# Mutating a nanobody against a bacterial ester cyclase

The target is a bacterial ester cyclase: MMETMTENKAVVRRFNEEVIAEGNLESFKELMDEQFINRSAPEGMDNGPAGMIYFFNEILRPAMPDIHVTIHQQVAEGDLVTTRKTISGTQTGALLGIPATGRAVNIDVIDIVRVKDGKYFEHWGITSLPEVLSQLQN

The starting nanobody, numbered sequentially along its chain, is: QVQLQESGGGLVQAGGSLRLSCTTSGFTSSIVILSWFRQAPGEEREFVGRIGLEDGSTRYADSVKGRFTISRDNAKNTFYLQMNSLKTEDTAVYYCAASLGYLREQYWGQGTQVTVSS

Modelled complex:
């Protein structure tokens, strides 16, 4: 059980580093369950694997190509991994209708991932993205 | 506050090399990302590469991957951009930039001109 929780934390760490920061599609395929559901997906957005990779590859990373993820803590219980992290970058591209500002972007995130057979199966998350967007407009 | 100072720019022939330096001073312990960007006249600012200070990880734009390398000195207050196999398309003003996570602040250097002649 401790081996499984350590392995599940590693899956989440790999996803943040290889998929979110690096955009590695082979890692995405390896770490994502085909039946994955993002329970926190915005209304109208695909809540499966396609919606998640679309957000990072087509929305976030183009807006801040120097993207980096700092993982502050991870806690595991059973098949769940909770991660407190910050997604950081410089807004040098348009982000959700906001023209490039050259300003720092720091999105604080707490999310929970259910890991099944070494893959993302289910996700919940809360982010500071709305506050960040409001600050960029001012 | 953080101050950033670029140096090492100049004129170089295509195929040549240059090393840019970015010296950091001030409240540098809060820097999360040290990045290099470039801008040619009439164009938008273009990402070149970055180093994450937490883990030392680097990432580069496709246009420079394999030719440019970011490194950090032993004192950890100077960052380098080693530029090899330079092309005329690399001509630009090069900027270093620092993102401070908790302070939500961004600092930019003044820029250093790199001109690659054919």
């Amino acid at each position: 059980m401790m081996e499984t929780m350590t392995e599940n934390k590693a899956v989440v760490r790999r996803f943040n580093e290889e998929v979110i920061a690096e955009g590695n599609l082979e890692s995405f395929k390896e770490l994502m369950d085909e039946q994955f559901i993002n329970r926190s997906a915005p209304e109208g957005m695909d809540n499966g694997p396609a919606g998640m990779i679309y957000f990072f590859n087509e929305i976030l990373r183009p807006a801040m190509p120097d993207i980096h993820v700092t993982i502050h803590q991870q806690v595991a219980e059973g098949d769940l991994v909770t991660t407190r992290k910050t997604i950081s970058g410089t807004q040098t591209g348009a982000l959700l209708g906001i023209p490039a500002t050259g300003r720092a972007v720091n999105i604080d995130v707490i999310d929970i991932v259910r890991v099944k057979d070494g893959k993302y199966f289910e996700h919940w998350g809360i982010t500071s993205l709305p506050e960040v967007l409001s600050q960029l407009q001012n | 506050q953080v101050q950033l100072q670029e140096s090492g720019g100049g004129l170089v022939q295509a195929g040549g090399s240059l090393r840019l330096s970015c010296t950091t001073s001030g409240f540098t312990s809060s820097i999360v990302i040290l990045s290099w960007f470039r801008q040619a006249p009439g164009e938008e600012r273009e990402f070149v590469g970055r180093i994450g200070l937490e883990d030392g990880s680097t990432r580069y734009a496709d246009s420079v991957k394999g030719r440019f390398t970011i490194s950090r000195d032993n004192a950890k207050n100077t960052f380098y951009l080693q530029m090899n196999s330079l092309k005329t398309e690399d001509t630009a003003v090069y900027y270093c930039a620092a993102s401070l996570g908790y302070l939500r602040e961004q600092y930019w250097g003044q820029g250093t001109q790199v001109t690659v002649s054919s």

All the structures and binding outcomes here are computed predictions, not measurements.

## Round 1: E54R+D55N

In the nanobody's CDR2, E54 hydrogen-bonds to and rests against target T70, while D55 hydrogen-bonds to target H68 near the like-charged target E17. Would E54R+D55N disrupt binding?

Yes, predicted binding is badly disrupted, and the variant has no reliable placement on the target. Losing those hydrogen bonds could be responsible, though the two mutations can't be judged separately.

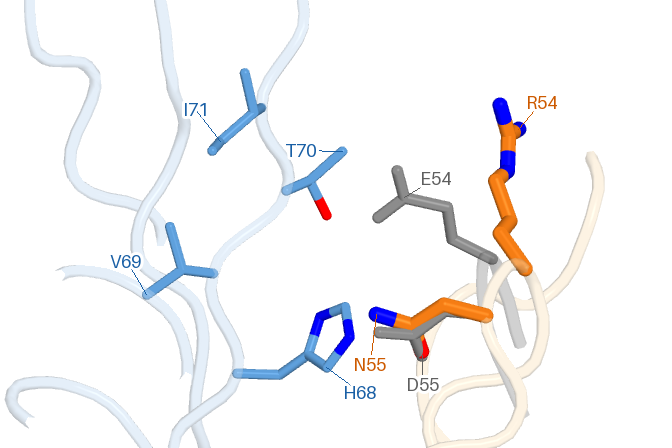
E54R+D55N overlaid on the earlier pose, with old side chains gray, new ones orange, and target residues including H68 and T70 blue. These views use one predicted model apiece and draw its polar contacts as dashes; the text follows the consensus of the predictions, so the two can differ.

## Round 2: R59Y+S99Q

CDR2's R59 lies against target E22 and hydrogen-bonds to the backbone of target P65. CDR3's S99 hydrogen-bonds to target T90. Is R59Y+S99Q a gain, a loss or neutral?

A large predicted loss, with the binding geometry left uncertain. Tyrosine removes a positive charge beside an acidic target residue, which may matter, but S99Q could also contribute.

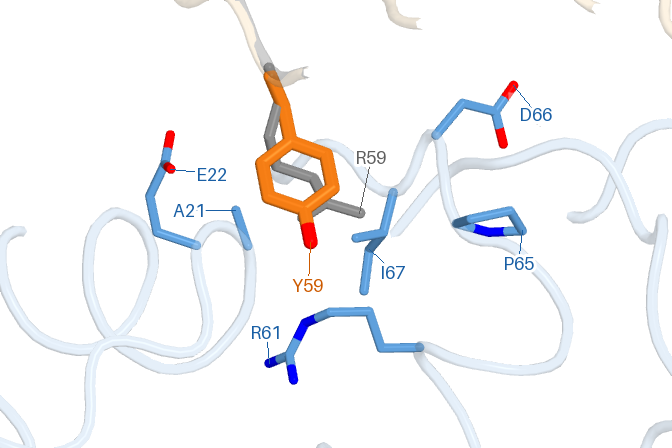
R59Y overlaid on the earlier pose, near target E22 and P65.

## Round 3: V32Q+I33H

In CDR1, V32 grazes target H68, T70 and S88, while I33 sits firmly against target H68 and S88. Does V32Q+I33H make a weaker binder?

Yes, it is predicted to be much weaker, and no convincing complex emerges. Both mutations replace branched, hydrophobic side chains with polar ones, possibly spoiling the local packing.

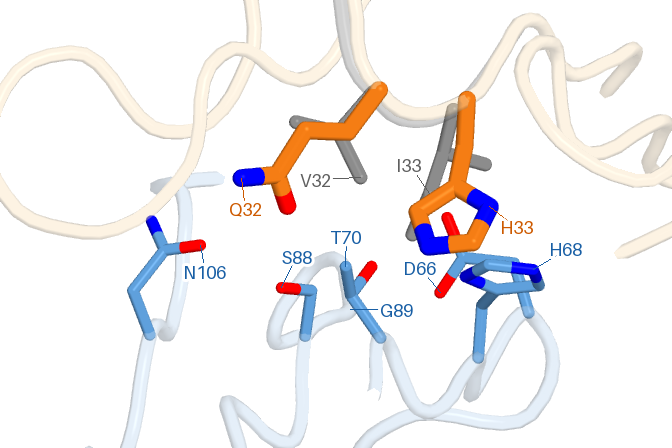
V32Q+I33H overlaid on the earlier pose, near target H68, T70 and S88.

## Round 4: R50K+R59W

CDR2's R50 hydrogen-bonds to the target backbone at D66 and I67 and presses against target D66 and H68. Binder R59 meets target E22 and P65. Should R50K+R59W count as a downgrade?

Yes, a steep predicted downgrade, with no dependable pose. Arginine can donate hydrogen bonds in several directions from its flat tip, an arrangement that lysine and tryptophan probably can't reproduce.

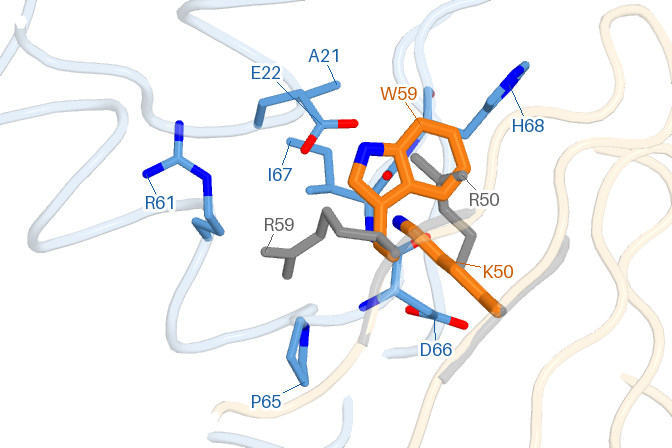
R50K+R59W overlaid on the earlier pose, near target E22, P65, D66 and I67.

## Round 5: G101N

CDR3's G101 only brushes target N106. What happens to affinity with G101N?

Predicted affinity falls sharply, and the nanobody's position becomes unclear. So faint a contact doesn't explain the drop, though replacing glycine might alter the shape of this version of the loop.

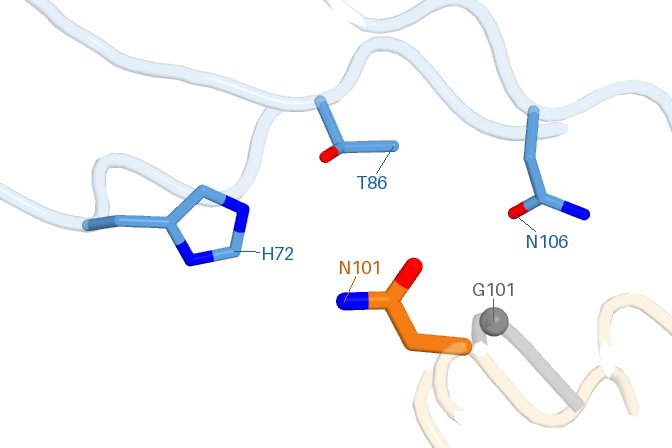
G101N with target H72, T86 and N106.

## Round 6: G101L+E105Q

Both CDR3 residues make only glancing contact, G101 with target N106 and E105 with target A104. Does binding drop with G101L+E105Q?

Yes, modelled binding drops, though less dramatically than with G101N. There is no trustworthy pose to inspect, and the old contacts offer no clear cause.

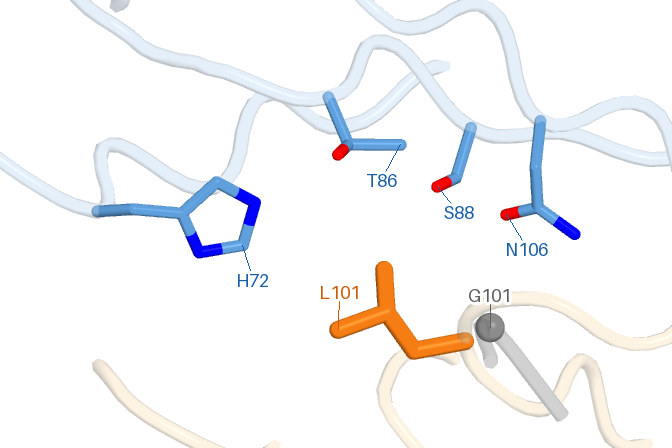
G101L with target H72, T86, S88 and N106.

## Round 7: R59Y

This time the only change is to binder R59, the partner of target E22 and P65. Would R59Y alone disrupt binding?

Yes, severely, according to the prediction, which finds no settled arrangement. R59Y is therefore enough for a loss like that in round 2. Arginine's charge and its reach to the target backbone are the likely missing ingredients.

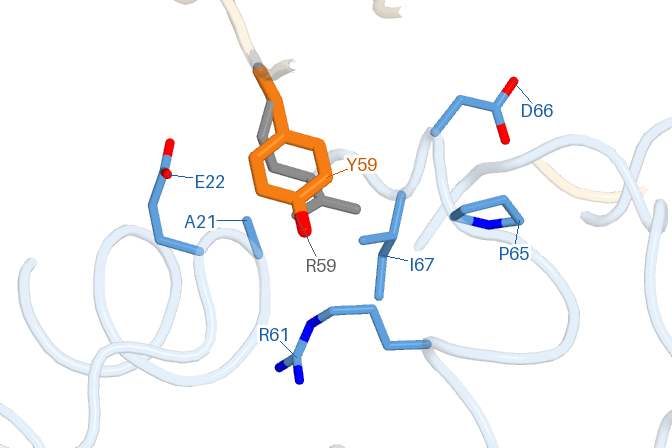
R59Y overlaid on the earlier pose, near target A21, E22 and P65.

## Round 8: G52A+R104K

CDR2's G52 skims target H68, and CDR3's R104 hydrogen-bonds to the backbone of target N106. Gain, loss or neutral for G52A+R104K?

A predicted loss, with the new contacts uncertain. Alanine's methyl group might crowd CDR2, or the shorter lysine might miss the backbone bond.

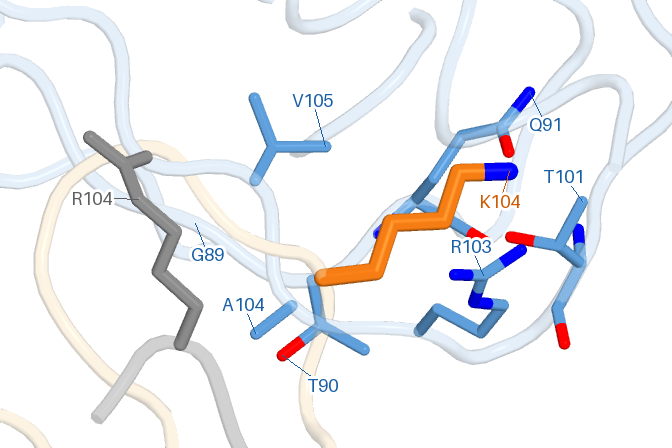
R104K overlaid on the earlier pose, near target T90, R103, A104 and V105.

## Round 9: E54L+L100N

Binder E54 hydrogen-bonds to target T70, while CDR3's L100 lightly meets target N106. Is E54L+L100N a weaker binder?

Yes, far weaker in the prediction, and it can't be placed with confidence. Leucine's side chain cannot hydrogen-bond to threonine, which may contribute, but neither mutation at position 54 is tested alone.

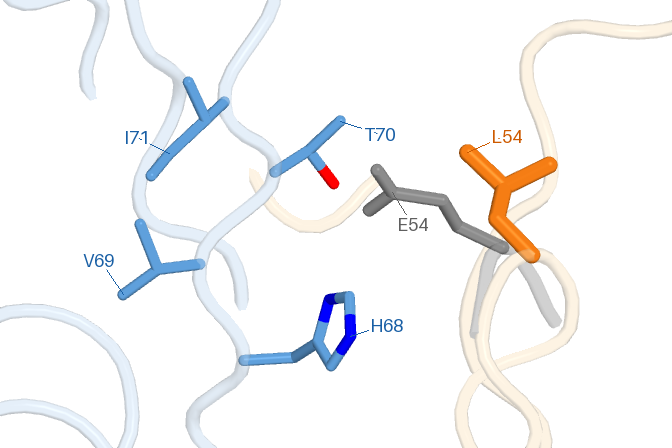
E54L overlaid on the earlier pose, near target H68 and T70.

## Round 10: G101S

G101S adds a small polar side chain where the binder's glycine just reaches target N106. Is it a downgrade from the working design?

Yes, a major computed downgrade, without a well-defined complex. Even serine is costly in this loop, and the contacts again don't show why.

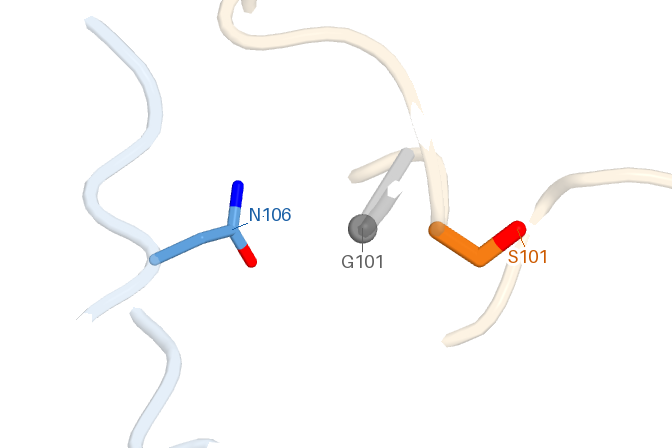
G101S with target N106.

## Round 11: S35N

CDR1's S35 nestles against target D66 and hydrogen-bonds to it. What does S35N do to affinity?

Expected affinity plunges, and the pose is unresolved. Asparagine can also donate a hydrogen bond, so serine's advantage probably lies in its size and the exact placement of its hydroxyl.

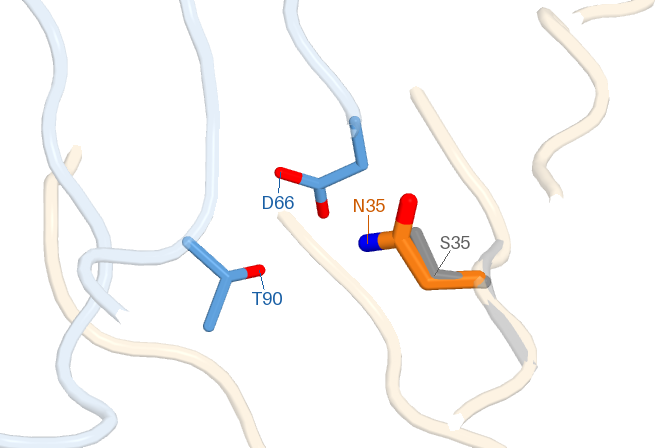
S35N overlaid on the earlier pose, near target D66 and T90.

## Round 12: V32T

Binder V32 has only marginal contact with target H68, T70 and S88. V32T swaps one of its methyl groups for a hydroxyl. Does binding drop?

Yes, predicted binding drops a long way, leaving no credible pose. The target contacts don't account for this. Since the two side chains have similar shapes, valine's hydrophobic character may help support CDR1.

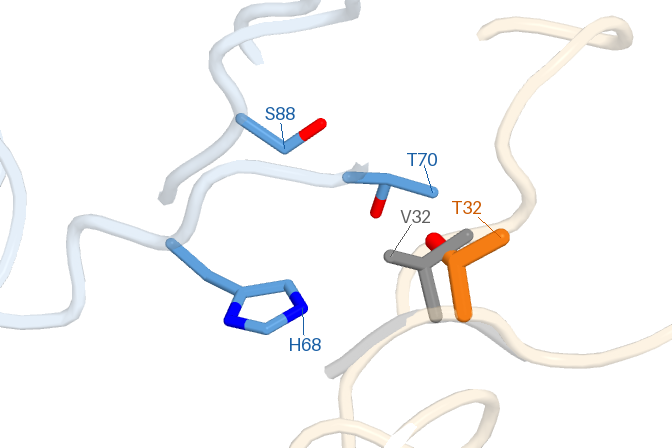
V32T with target H68, T70 and S88.

## Round 13: L100D+R104N

The working design is still the starting sequence, in which L100 grazes target N106 and R104 hydrogen-bonds to that residue's backbone. Would L100D+R104N disrupt binding?

No, it greatly enhances predicted binding, and both mutations enter the working design. Binder D100 makes a backbone hydrogen bond with target N106, while binder N104 hydrogen-bonds to target N106 and Q135. Short polar residues seem to fit this polar patch better, although the credit belongs to the pair.

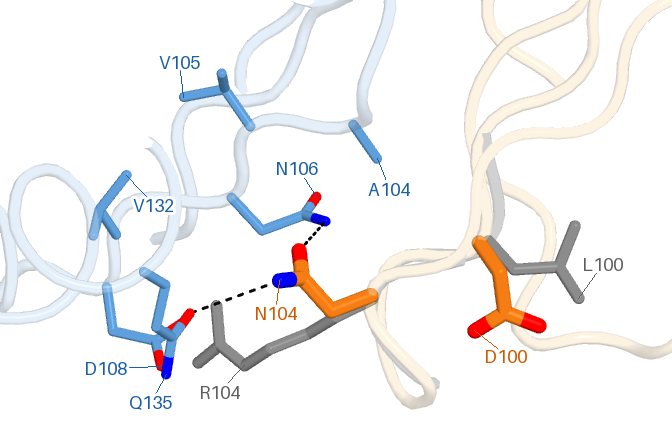
L100D+R104N with target residues including N106 and Q135.

## Round 14: V32H+S99Q

In the updated working design, V32 brushes target S88 and N106, and S99 now scarcely meets target G89 and T90. Is V32H+S99Q a gain, a loss or neutral?

A heavy predicted loss, with no clear binding mode. Histidine may disturb CDR1, as threonine might at the same position. S99Q again has a companion mutation, so its own effect is unknown.

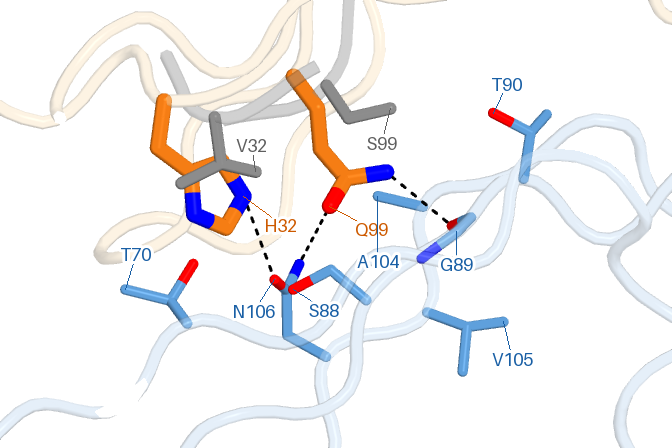
V32H+S99Q with target residues including S88, G89, T90 and N106.

## Round 15: S35G+D100N

Binder S35 hydrogen-bonds to target D66, and binder D100 has its backbone bond with target N106. Does S35G+D100N weaken the binder?

Yes, it is modelled as much weaker, and its placement is doubtful. Glycine removes the hydroxyl that engages target D66, a plausible cause. Losing the charge at binder position 100 may also matter.

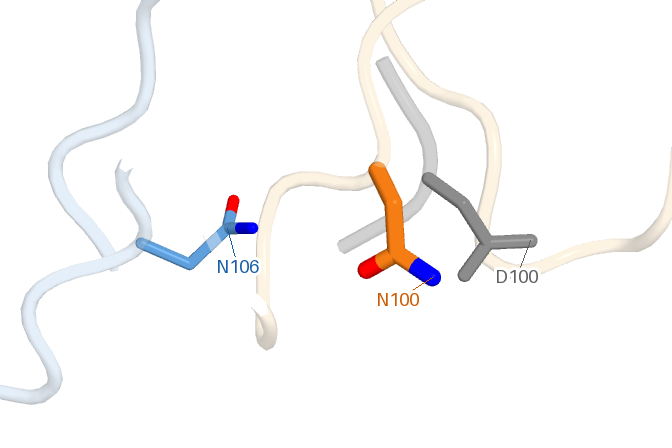
D100N overlaid on the earlier pose, near target N106.

## Round 16: S35D+N104D

S35D+N104D puts acids in place of binder S35, which bonds to target D66, and binder N104, which bonds to target N106 and Q135. Should we consider it a downgrade?

Yes, a predicted downgrade, and the nanobody adopts a different pose. Its D35 has no consistent target contact, and its D104 lands near the like-charged target E34. Repulsion between binder D35 and target D66 may disfavor the original arrangement.

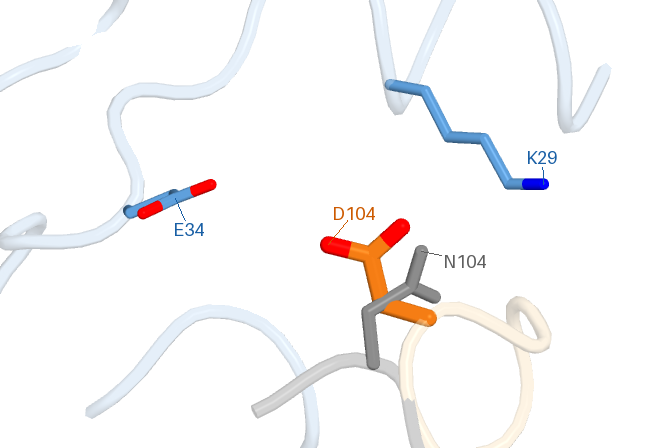
N104D near target K29 and E34, with the old binder overlaid on the new pose.

## Round 17: S99N

Binder S99 sits at the edge of contact with target G89 and T90. What happens to affinity when S99N is introduced?

Predicted affinity rises, and S99N joins the working design. N99 hydrogen-bonds to the backbones of target G89 and V105, bonds to target N106, and rests against target A104. The amide appears to bridge groups that serine can't reach, apparently outweighing the loss of binder D100's backbone bond with target N106.

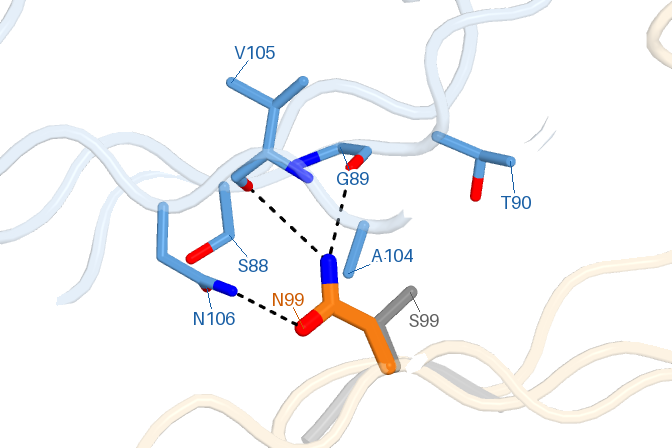
S99N with target residues including G89, A104, V105 and N106.

## Round 18: G101E

Binder G101 still only skims target N106, now from a CDR3 carrying N99, D100 and N104. Does binding drop with G101E?

No, predicted binding holds about steady, and the working design keeps G101. Binder E101 hydrogen-bonds to target H72 and T86 and lies against target T86 and N106, but repulsion from nearby target D108 may cancel the benefit. Glycine is thus replaceable here. The contrast with earlier mutations at this position could reflect either glutamate itself or the altered loop.

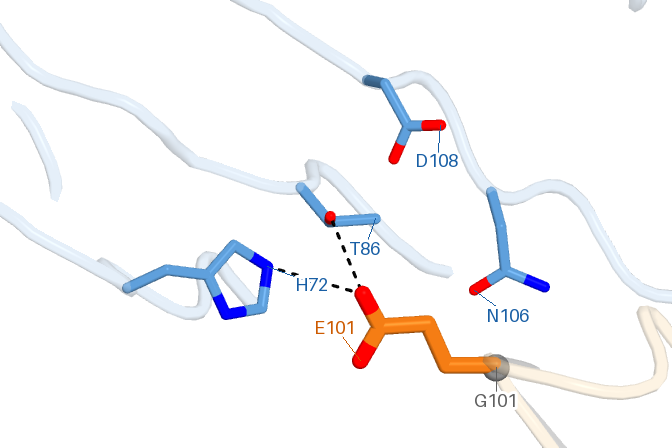
G101E with target H72, T86, N106 and D108.

## The S99N+L100D+R104N design

The best design overall carries S99N+L100D+R104N. It is predicted to bind far better than the start, and its interface is modelled with confidence.

Its sequence is: QVQLQESGGGLVQAGGSLRLSCTTSGFTSSIVILSWFRQAPGEEREFVGRIGLEDGSTRYADSVKGRFTISRDNAKNTFYLQMNSLKTEDTAVYYCAANDGYLNEQYWGQGTQVTVSS

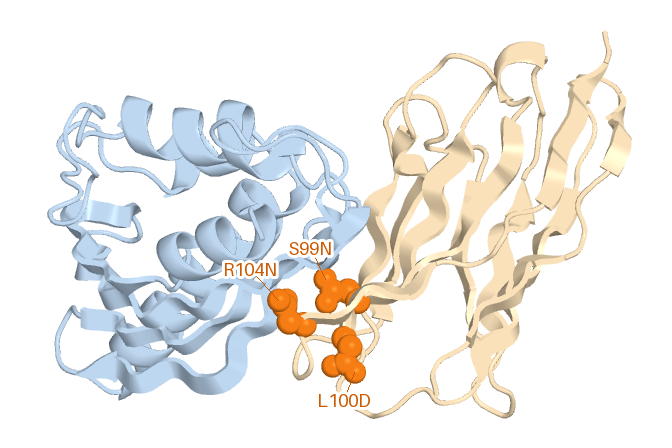
The whole final complex, with the target pale blue, the binder pale orange and the S99N+L100D+R104N side chains as orange spheres.

## What this target wants from a binder

The predictions favor a close fit around target D66. Binder S35 supplies a small hydroxyl, R50 bonds to the target backbone, and the framework aromatics F37 and F47 pack alongside. Nearby, binder I33 covers target H68 and S88, while binder R59 lies against target E22 and bonds to the backbones of target A21 and P65. Binder Q106 and W108 extend the interface across target T90, although neither they nor the two phenylalanines are varied here.

Around target N106, the predictions favor short polar residues in CDR3: asparagine at 99, which helps as a single mutation, and aspartate at 100 paired with asparagine at 104.

The clearest mutations to avoid are R59Y, S35N and V32T, each enough for a large predicted loss, along with G101N and G101S in the starting loop. Evidence against changing binder I33, R50, G52, E54 or D55 comes only from paired mutations. New acids near target D66 or D108 also deserve caution. Valine at 32 and glycine at 101 remain the favored defaults, since even a residue that hardly meets the target can matter greatly to predicted binding.